# Nanobody mutations against an Immunity protein 35 domain-containing protein

Target, an Immunity protein 35 domain-containing protein from Bacteroidota: MINIEQAKELVEGELKELEKRATRRLKIMESETIEFKFGWIFFYQSEEFVVTGNEDKMVGGNAPIIVDKFNSTVHITGTRRNEDFYLEKYCELRDNIDKFNEAIG

Starting nanobody (numbered sequentially along the chain): QVQLVESGGGLVQAGGSLRLSCGASGTTSTFDEMGWYRQASGKQRELVASITVDGGINYADSVKGRFTISRDNAKNTVYLQMNSLKPEDTAVYYCKAALDYLGMGLIYWGQGTQVTVSS

Modelled complex:
Amino acid sequence: MINIEQAKELVEGELKELEKRATRRLKIMESETIEFKFGWIFFYQSEEFVVTGNEDKMVGGNAPIIVDKFNSTVHITGTRRNEDFYLEKYCELRDNIDKFNEAIG
Amino acid sequence: QVQLVESGGGLVQAGGSLRLSCGASGTTSTFDEMGWYRQASGKQRELVASITVDGGINYADSVKGRFTISRDNAKNTVYLQMNSLKPEDTAVYYCKAALDYLGMGLIYWGQGTQVTVSS
């Protein structure tokens, strides 16, 4: 089982991959992190928005990221539904990740 | 916004007692589980005691017989009575509460309260 600092490292790795295609640095919105029975869902935005609050610097397509603390897996969600939907579907379909990905798709 | 606020920490001589309290605000729901964790400098956060809404209790072996957990469901408050304190009990004590919302098992943490036990 991993702790939140280890989970944040996994998310930061995902963000670095996304930054290779983006024109902006990305940063976890730590105050928005939600913990649930299987781990966390992380939210992120452009670093400039996170640091300064400048709404003009916000990026789209910033799907929240679920990290499972028991199996150390990382799951990118979507932007069309709220986090309750993604968390509920993850809890329901955790043991069948292909079905989870299909349900949020 | 759910918030957990701990109180009752401080400095105490070995063999002494402290009573920690943790109150919740920002919700009318009764938590399914509340508890206390602690983190000593340089160590991982560890369970101290937990109590379910139905009264199920679990203690860490290192505190059994010295610490007593209780809760007031009407006030959404959990307590930790700590007796026969030892220097090894020195840590930041964190309140934890869990709420089963839509099957998600949401988890909330307080900011912590320092307990220091001098020899």
């Amino acid at each position: 089982m991993i702790n939140i600092e280890q989970a944040k490292e996994l998310v930061e790795g995902e963000l670095k991959e996304l930054e290779k295609r983006a024109t902006r640095r990305l940063k976890i919105m730590e105050s928005e992190t939600i913990e649930f029975k299987f781990g966390w869902i992380f939210f992120y935005q452009s670093e400039e928005f996170v640091v300064t609050g400048n709404e003009d610097k916000m990026v789209g397509g910033n799907a929240p990221i679920i990290v499972d603390k028991f199996n150390s897996t990382v799951h990118i969600t979507g932007t069309r539904r709220n986090e309750d939907f993604y968390l509920e579907k993850y809890c329901e379909l955790r043991d069948n990740i292909d079905k989870f990905n299909e349900a949020i798709g | 916004q759910v918030q957990l606020v701990e109180s009752g920490g401080g400095l105490v001589q070995a063999g002494g007692s402290l009573r920690l309290s943790c109150g919740a605000s920002g919700t009318t729901s009764t938590f399914d589980e509340m508890g206390w964790y602690r983190q000593a400098s340089g160590k991982q956060r560890e369970l101290v005691a937990s109590i379910t809404v139905d009264g199920g209790i679990n203690y860490a072996d290192s505190v059994k017989g010295r610490f007593t957990i209780s809760r007031d469901n009407a006030k959404n408050t959990v307590y930790l009575q700590m007796n026969s304190l030892k220097p090894e009990d020195t840590a930041v004590y964190y309140c934890k509460a869990a709420l089963d919302y839509l099957g998600m098992g949401l988890i909330y943490w307080g900011q912590g309260t320092q307990v220091t036990v001098s020899s």

All structures and binding outcomes below came from computation, and none was measured.

## 1. Leu102Lys and Gly105Asp

Carrying Leu102Lys and Gly105Asp in CDR3, the nanobody was predicted to attach more firmly than the starting design. Leu102 had only grazed the target's Glu88, whereas the positively charged lysine packed against this helix residue and formed a salt bridge. Asp105 traded glycine's backbone hydrogen bond with target Lys37 for packing against it.

Nearby, binder Met104 moved from target Asp84 to Glu88 and Cys91, and binder Tyr108 settled against target Ile34. The binder's hydrogen bonds from Gly103 to Lys37 and from Trp109 to Glu35 were lost. Better charge matching probably helped, though neither mutation could take the credit alone. This mutant became the template, the best design so far and the basis for further changes.

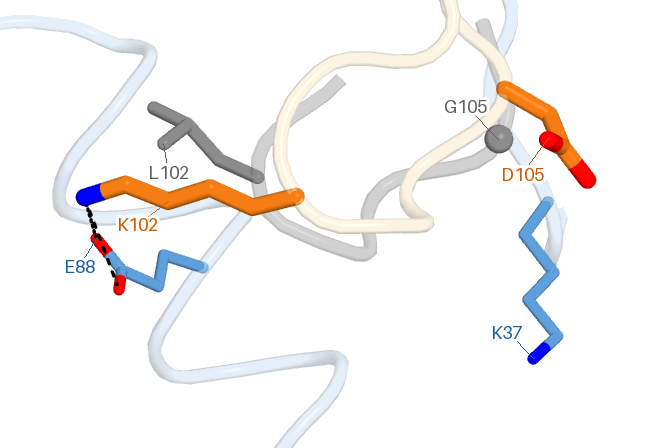
Leu102Lys and Gly105Asp beside target Lys37 and Glu88, with old side chains gray, new ones orange and target residues blue. Throughout, dashed lines are the polar contacts of just the one model drawn; the text goes by what most predictions agree on, which may be fewer bonds.

## 2. Gly103Tyr and Leu106Ser

The mutant with Gly103Tyr and Leu106Ser fell far short of the template in predicted binding. Gly103 had brushed target Lys37, and Leu106 had rested on target Phe36. No reliable bound arrangement emerged, so the new contacts were unknown. Losing either glycine's flexibility or leucine's hydrophobic contact could have been responsible. Neither mutation was kept.

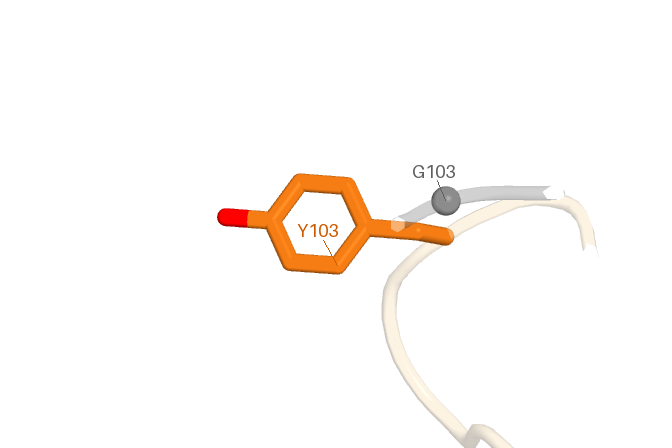
Gly103Tyr laid onto the template's pose, with no target residue near enough to draw.

## 3. Ile107Ala

After Ile107Ala, the binder showed a gain in predicted affinity. Like isoleucine, alanine packed against target Glu35 and made a backbone-to-backbone hydrogen bond with it, while the binder's framework residue Trp109 recovered its own hydrogen bond to Glu35. A backbone bond needs no large side chain, and trimming the branched one may have let this stretch sit more comfortably against the target's loop. Ala107 joined the template.

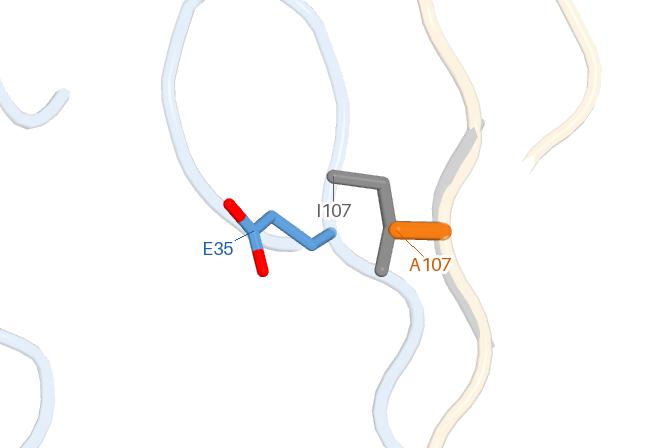
Ile107Ala beside target Glu35.

## 4. Ser29Phe

Judged against the template, Ser29Phe made essentially no difference to predicted binding. Neither serine nor the much larger phenylalanine kept steady contact with the target from this CDR1 position, so the ring apparently had nothing to pack against. Ser29 stayed.

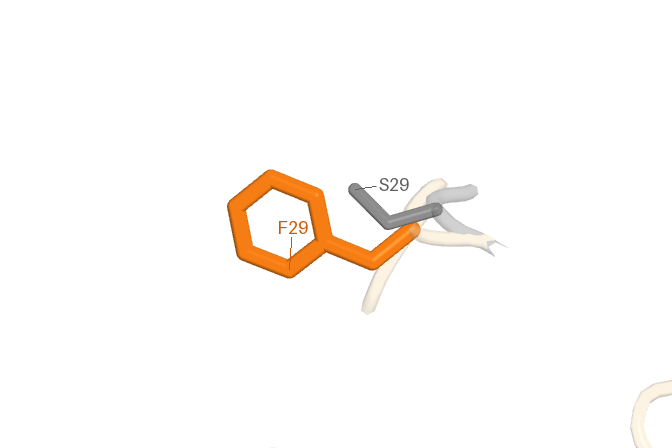
Ser29Phe, with no target residue near enough to draw.

## 5. Asp105Asn

Asp105Asn was predicted to lower affinity sharply. Aspartate had packed against target Lys37, but the asparagine mutant could not be placed with confidence. The two side chains are nearly the same size, which suggested that the negative charge mattered, perhaps through attraction to the lysine, although no salt bridge had been modelled there. Asp105 was retained.

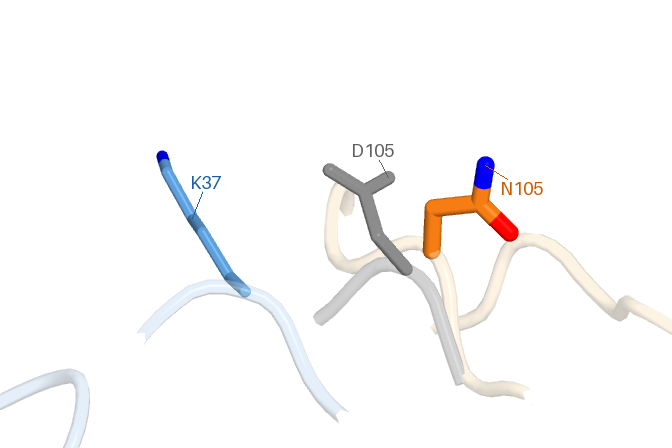
Asp105Asn laid onto the template's pose, beside target Lys37.

## 6. Tyr101Lys and Met104Val

With Tyr101Lys and Met104Val in CDR3, the binder was expected to hold the target less firmly. Tyr101 had only skimmed target Asp84 and Glu88, while lysine packed against Asp84 and formed a salt bridge. Val104 preserved methionine's backbone bond to target Lys37 and its packing on Leu87, Glu88 and Cys91, and also reached Phe36.

These seemingly favorable contacts did not explain the loss. Short, branched valine may have fitted less well than flexible methionine, but the pair left that unproven. The template was unchanged.

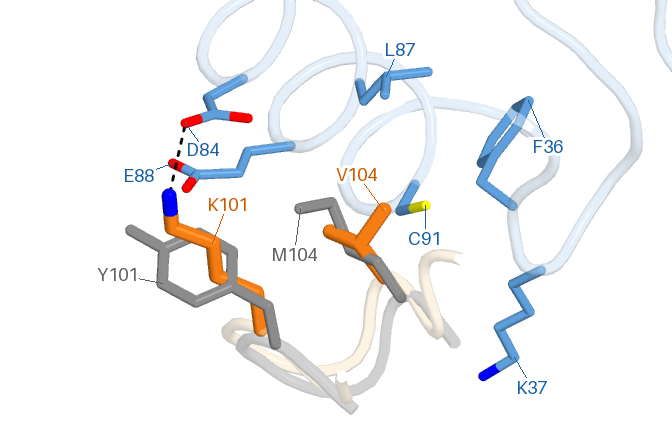
Tyr101Lys and Met104Val with target Phe36, Lys37, Asp84, Leu87, Glu88 and Cys91.

## 7. Gly103Gln

The Gly103Gln mutant underperformed the template in predicted binding. It adopted a different pose, with glutamine lightly touching target Arg21 and Ala22, whereas glycine had been beside Lys37. Glycine permits backbone angles that other residues disfavor, so it may have been shaping CDR3 for the original site. Gly103 stayed.

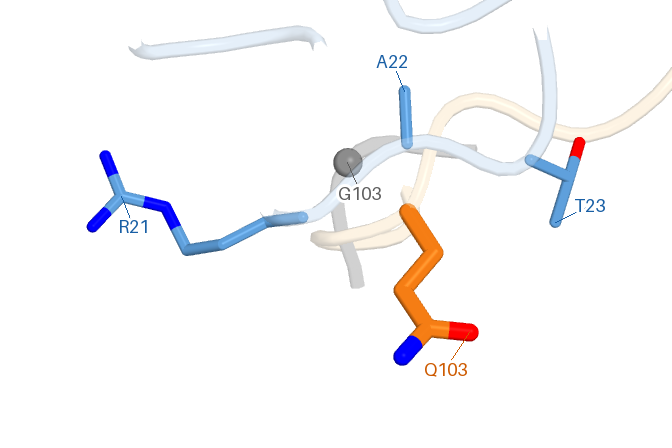
Gly103Gln near target Arg21, Ala22 and Thr23, with the template laid onto the mutant's pose.

## 8. Gly103Arg and Ala107Tyr

After Gly103Arg and Ala107Tyr, computed affinity dropped steeply. The binder again sat differently, and Arg103 found no steady partner. Where Ala107 had paired with target Glu35, Tyr107 made a backbone bond with target Met58 and packed on Met58, Val59 and Gly60. Either bulky replacement might have disrupted the original fit, and the new contacts evidently did not compensate. Both were discarded.

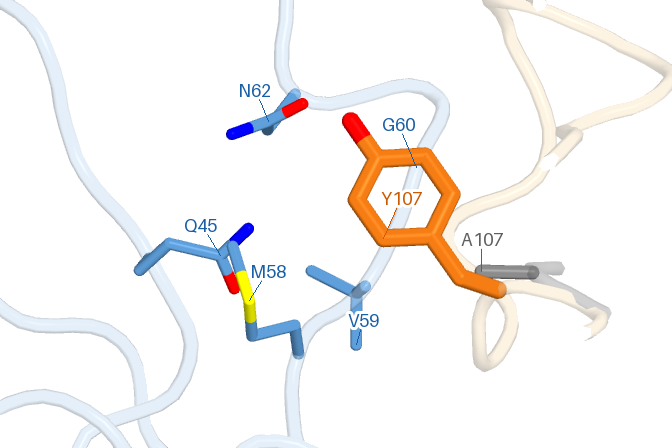
Ala107Tyr near target Met58, Val59 and Gly60, with the template laid onto the mutant's pose.

## 9. Leu106Phe and Ala107Thr

Relative to the template, Leu106Phe with Ala107Thr greatly diminished predicted binding. Leu106 had lain loosely against target Ile34, Glu35, Phe36 and Leu87, next to Ala107's backbone bond with Glu35. The mutant had no dependable pose. A rigid ring beside a branched threonine may have crowded this stretch, though their effects could not be separated. Neither was carried forward.

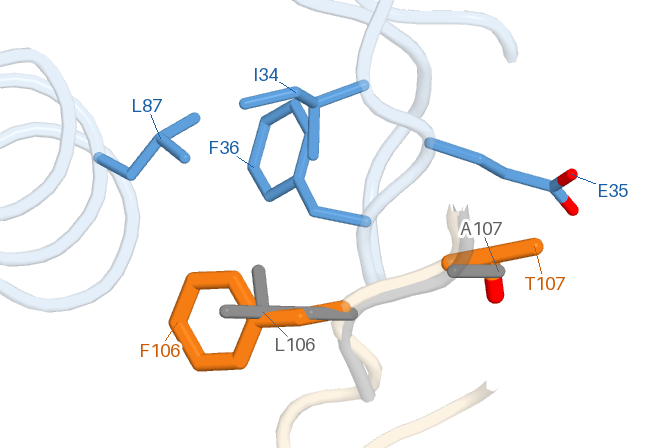
Leu106Phe and Ala107Thr laid onto the template's pose, beside target Ile34, Glu35, Phe36 and Leu87.

## 10. Asp105Gly and Ala107Ile

Asp105Gly with Ala107Ile, which restored the starting residues at both positions, was predicted to lower affinity. The binder's Gly105 and Gly103 regained backbone hydrogen bonds to target Lys37, and Ile107 held Glu35 as alanine had. However, the pose shifted, and the binder lost Lys102's salt bridge with Glu88, Tyr108's packing on Ile34 and framework Gln3's hydrogen bond to Glu32. Lys102 thus seemed to depend on its neighbors to position it. The template kept Asp105 and Ala107.

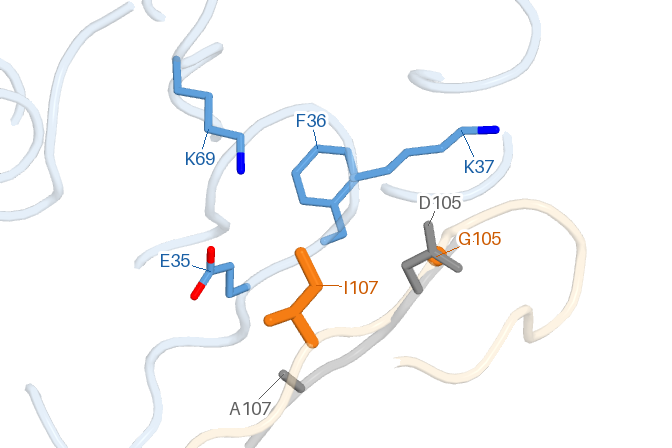
Asp105Gly and Ala107Ile with target Glu35, Phe36, Lys37 and Lys69.

## 11. Leu106Pro

Carrying Leu106Pro, the nanobody was predicted to attach far less firmly. Leucine's light contacts around target Phe36 gave way to a different pose, with proline grazing target Arg24, Met58, Val59 and Gly60. Proline restricts the backbone and lacks an amide hydrogen, so it plausibly distorted the segment that ran along the target's loop. Leu106 stayed.

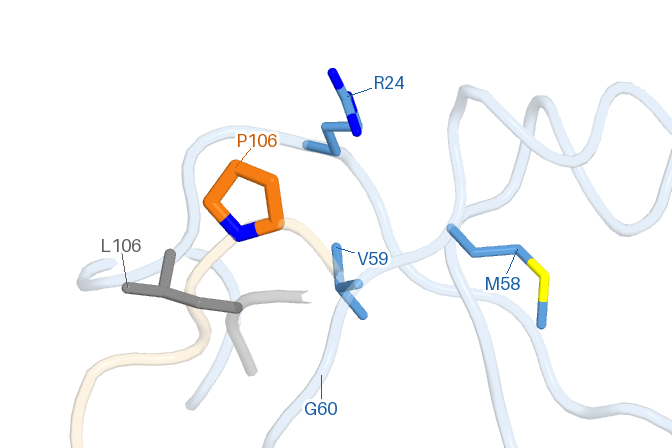
Leu106Pro near target Arg24, Met58, Val59 and Gly60, with the template laid onto the mutant's pose.

## 12. Gly103Ala and Asp105Tyr

The mutant combining Gly103Ala and Asp105Tyr trailed the template badly in modelled binding. Both original residues had been next to target Lys37, and without them no convincing complex was found. The pair reduced flexibility and removed a negative charge, either of which could have hurt. Both mutations were dropped.

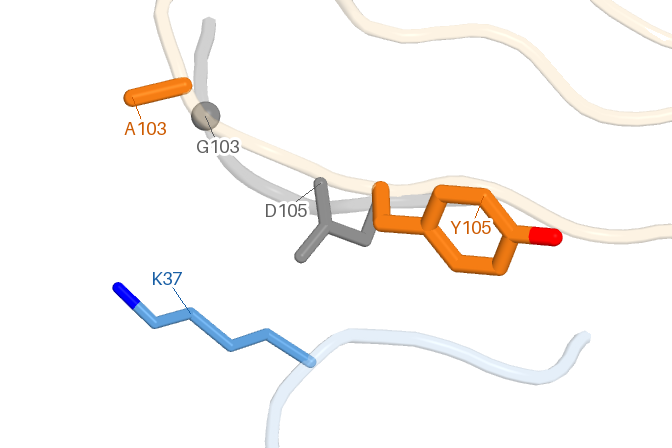
Gly103Ala and Asp105Tyr laid onto the template's pose, beside target Lys37.

## 13. Asp105Tyr

After Asp105Tyr alone, the binder showed a large loss in predicted affinity. Aspartate's packing on target Lys37 again gave way to an uncertain pose. This mutation was therefore enough to account for the previous result, leaving the effect of Gly103Ala unknown. Since both similarly sized asparagine and bulky tyrosine fared poorly, lost charge was the simplest shared explanation. Asp105 remained.

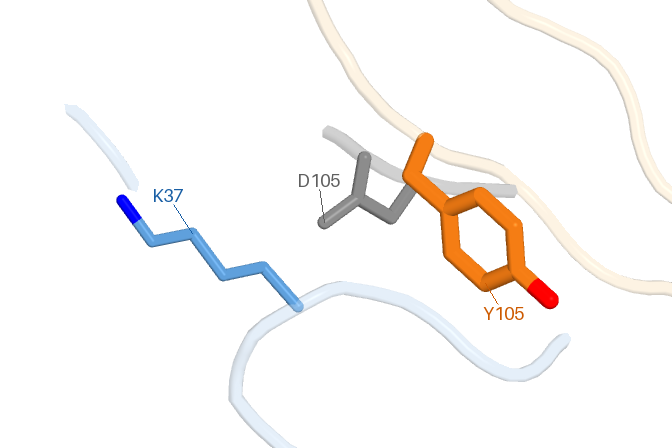
Asp105Tyr beside target Lys37.

## 14. Phe31Met and Tyr101Lys

Judged against the template, Phe31Met with Tyr101Lys improved predicted binding. Binder position 31, in CDR1, made no steady target contact before or after. Lys101 replaced tyrosine's glancing contacts with packing and a salt bridge to target Asp84, so neighboring lysines now faced Asp84 and Glu88, one helical turn apart.

That bridge was the likelier source of the gain, although an indirect effect of Met31 could not be excluded. The result also cast suspicion on Met104Val in mutant 6. Both new mutations entered the template.

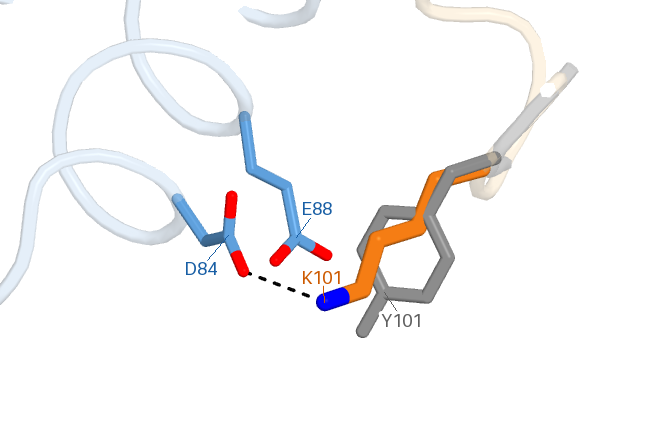
Tyr101Lys beside target Asp84 and Glu88.

## 15. Lys102His and Leu106Phe

Lys102His with Leu106Phe was computed to reduce affinity severely. Lys102 had formed a salt bridge with target Glu88, and Leu106 had lightly touched the target's loop along with Asp84 and Leu87. The mutant gave no trustworthy pose. Histidine, shorter and mostly uncharged at neutral pH, would be a poor substitute in that bridge, but Phe106 had also featured in mutant 9's loss, so either could have been responsible. Neither was kept.

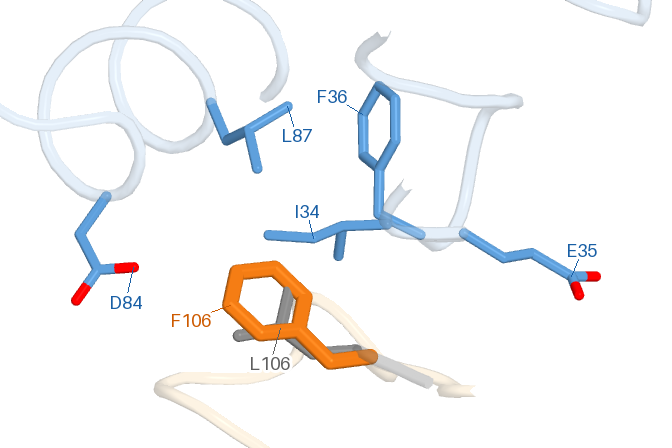
Leu106Phe with target Ile34, Glu35, Phe36, Asp84 and Leu87.

## 16. Thr28Asp

With Thr28Asp, the binder was expected to attach about as firmly as the template. Neither residue made lasting contact with the target from this CDR1 position, so the added charge apparently went unnoticed. Thr28 stayed.

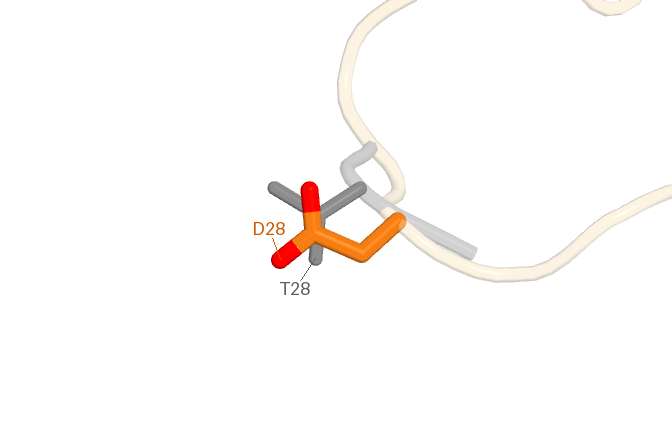
Thr28Asp, with no target residue near enough to draw.

## 17. Ala107Tyr and Tyr108Ile

The mutant bearing Ala107Tyr and Tyr108Ile performed far below the template in predicted binding. Ala107 had paired with target Glu35 and Tyr108 had packed on target Ile34, but the mutant could not be positioned reliably. Bulk at 107 was a plausible cause, consistent with mutants 3 and 8, though losing the ring at 108 may also have mattered. The template was unchanged.

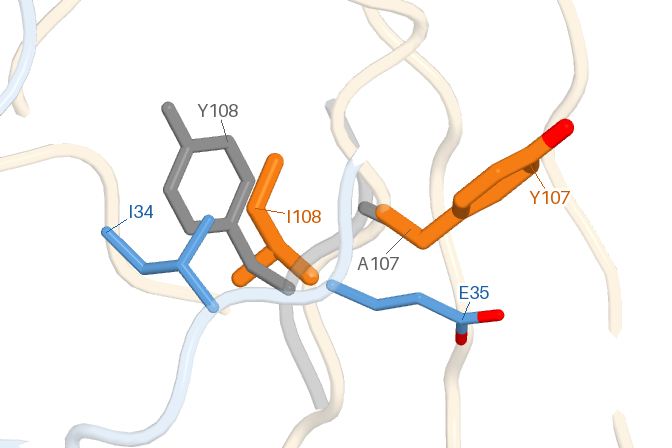
Ala107Tyr and Tyr108Ile beside target Ile34 and Glu35.

## The resulting design

The best design was mutant 14, carrying Phe31Met, Tyr101Lys, Leu102Lys, Gly105Asp and Ile107Ala. It was predicted to bind far better than the starting nanobody, with moderate confidence in the modelled interface.

Final sequence: QVQLVESGGGLVQAGGSLRLSCGASGTTSTMDEMGWYRQASGKQRELVASITVDGGINYADSVKGRFTISRDNAKNTVYLQMNSLKPEDTAVYYCKAALDKKGMDLAYWGQGTQVTVSS

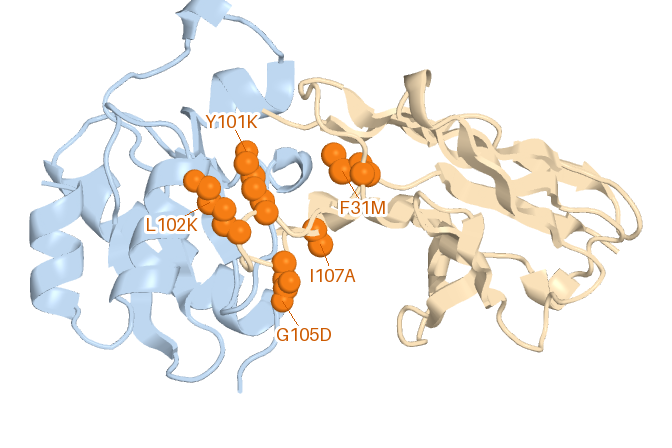
The whole final complex, with the target pale blue, the binder pale orange and side chains that differ from the start as orange spheres.

## What this target wanted from a binder

The predictions favored a CDR3 that spanned the target's acidic helix and the loop from Ile34 to Lys37. On the helix, binder lysines at 101 and 102 paired with Asp84 and Glu88, while flexible Met104 covered Leu87, Glu88 and Cys91. Along the loop, the binder's Met104 and Ala107 backbones bonded to Lys37 and Glu35, acidic Asp105 lay against Lys37, and aromatic Tyr108 packed on Ile34.

The binder's framework extended the interface. Trp109 hydrogen-bonded to target Glu35, Gln1 and Gln3 to Glu32, and Gln111 to Ser31, with Gln1 also packing on Phe43. The CDR1 changes at 28 and 29 offered no clear benefit.

The predictions also favored a small residue at 107 and keeping Gly103 and Leu106, which touched the target only lightly but probably shaped CDR3. The clearest things to avoid, each tested alone, were asparagine or tyrosine at 105, proline at 106, glutamine at 103 and isoleucine in place of Ala107. Histidine at 102, valine at 104, serine or phenylalanine at 106, threonine or tyrosine at 107, isoleucine at 108 and other replacements at 103 were also suspect, but appeared only in pairs.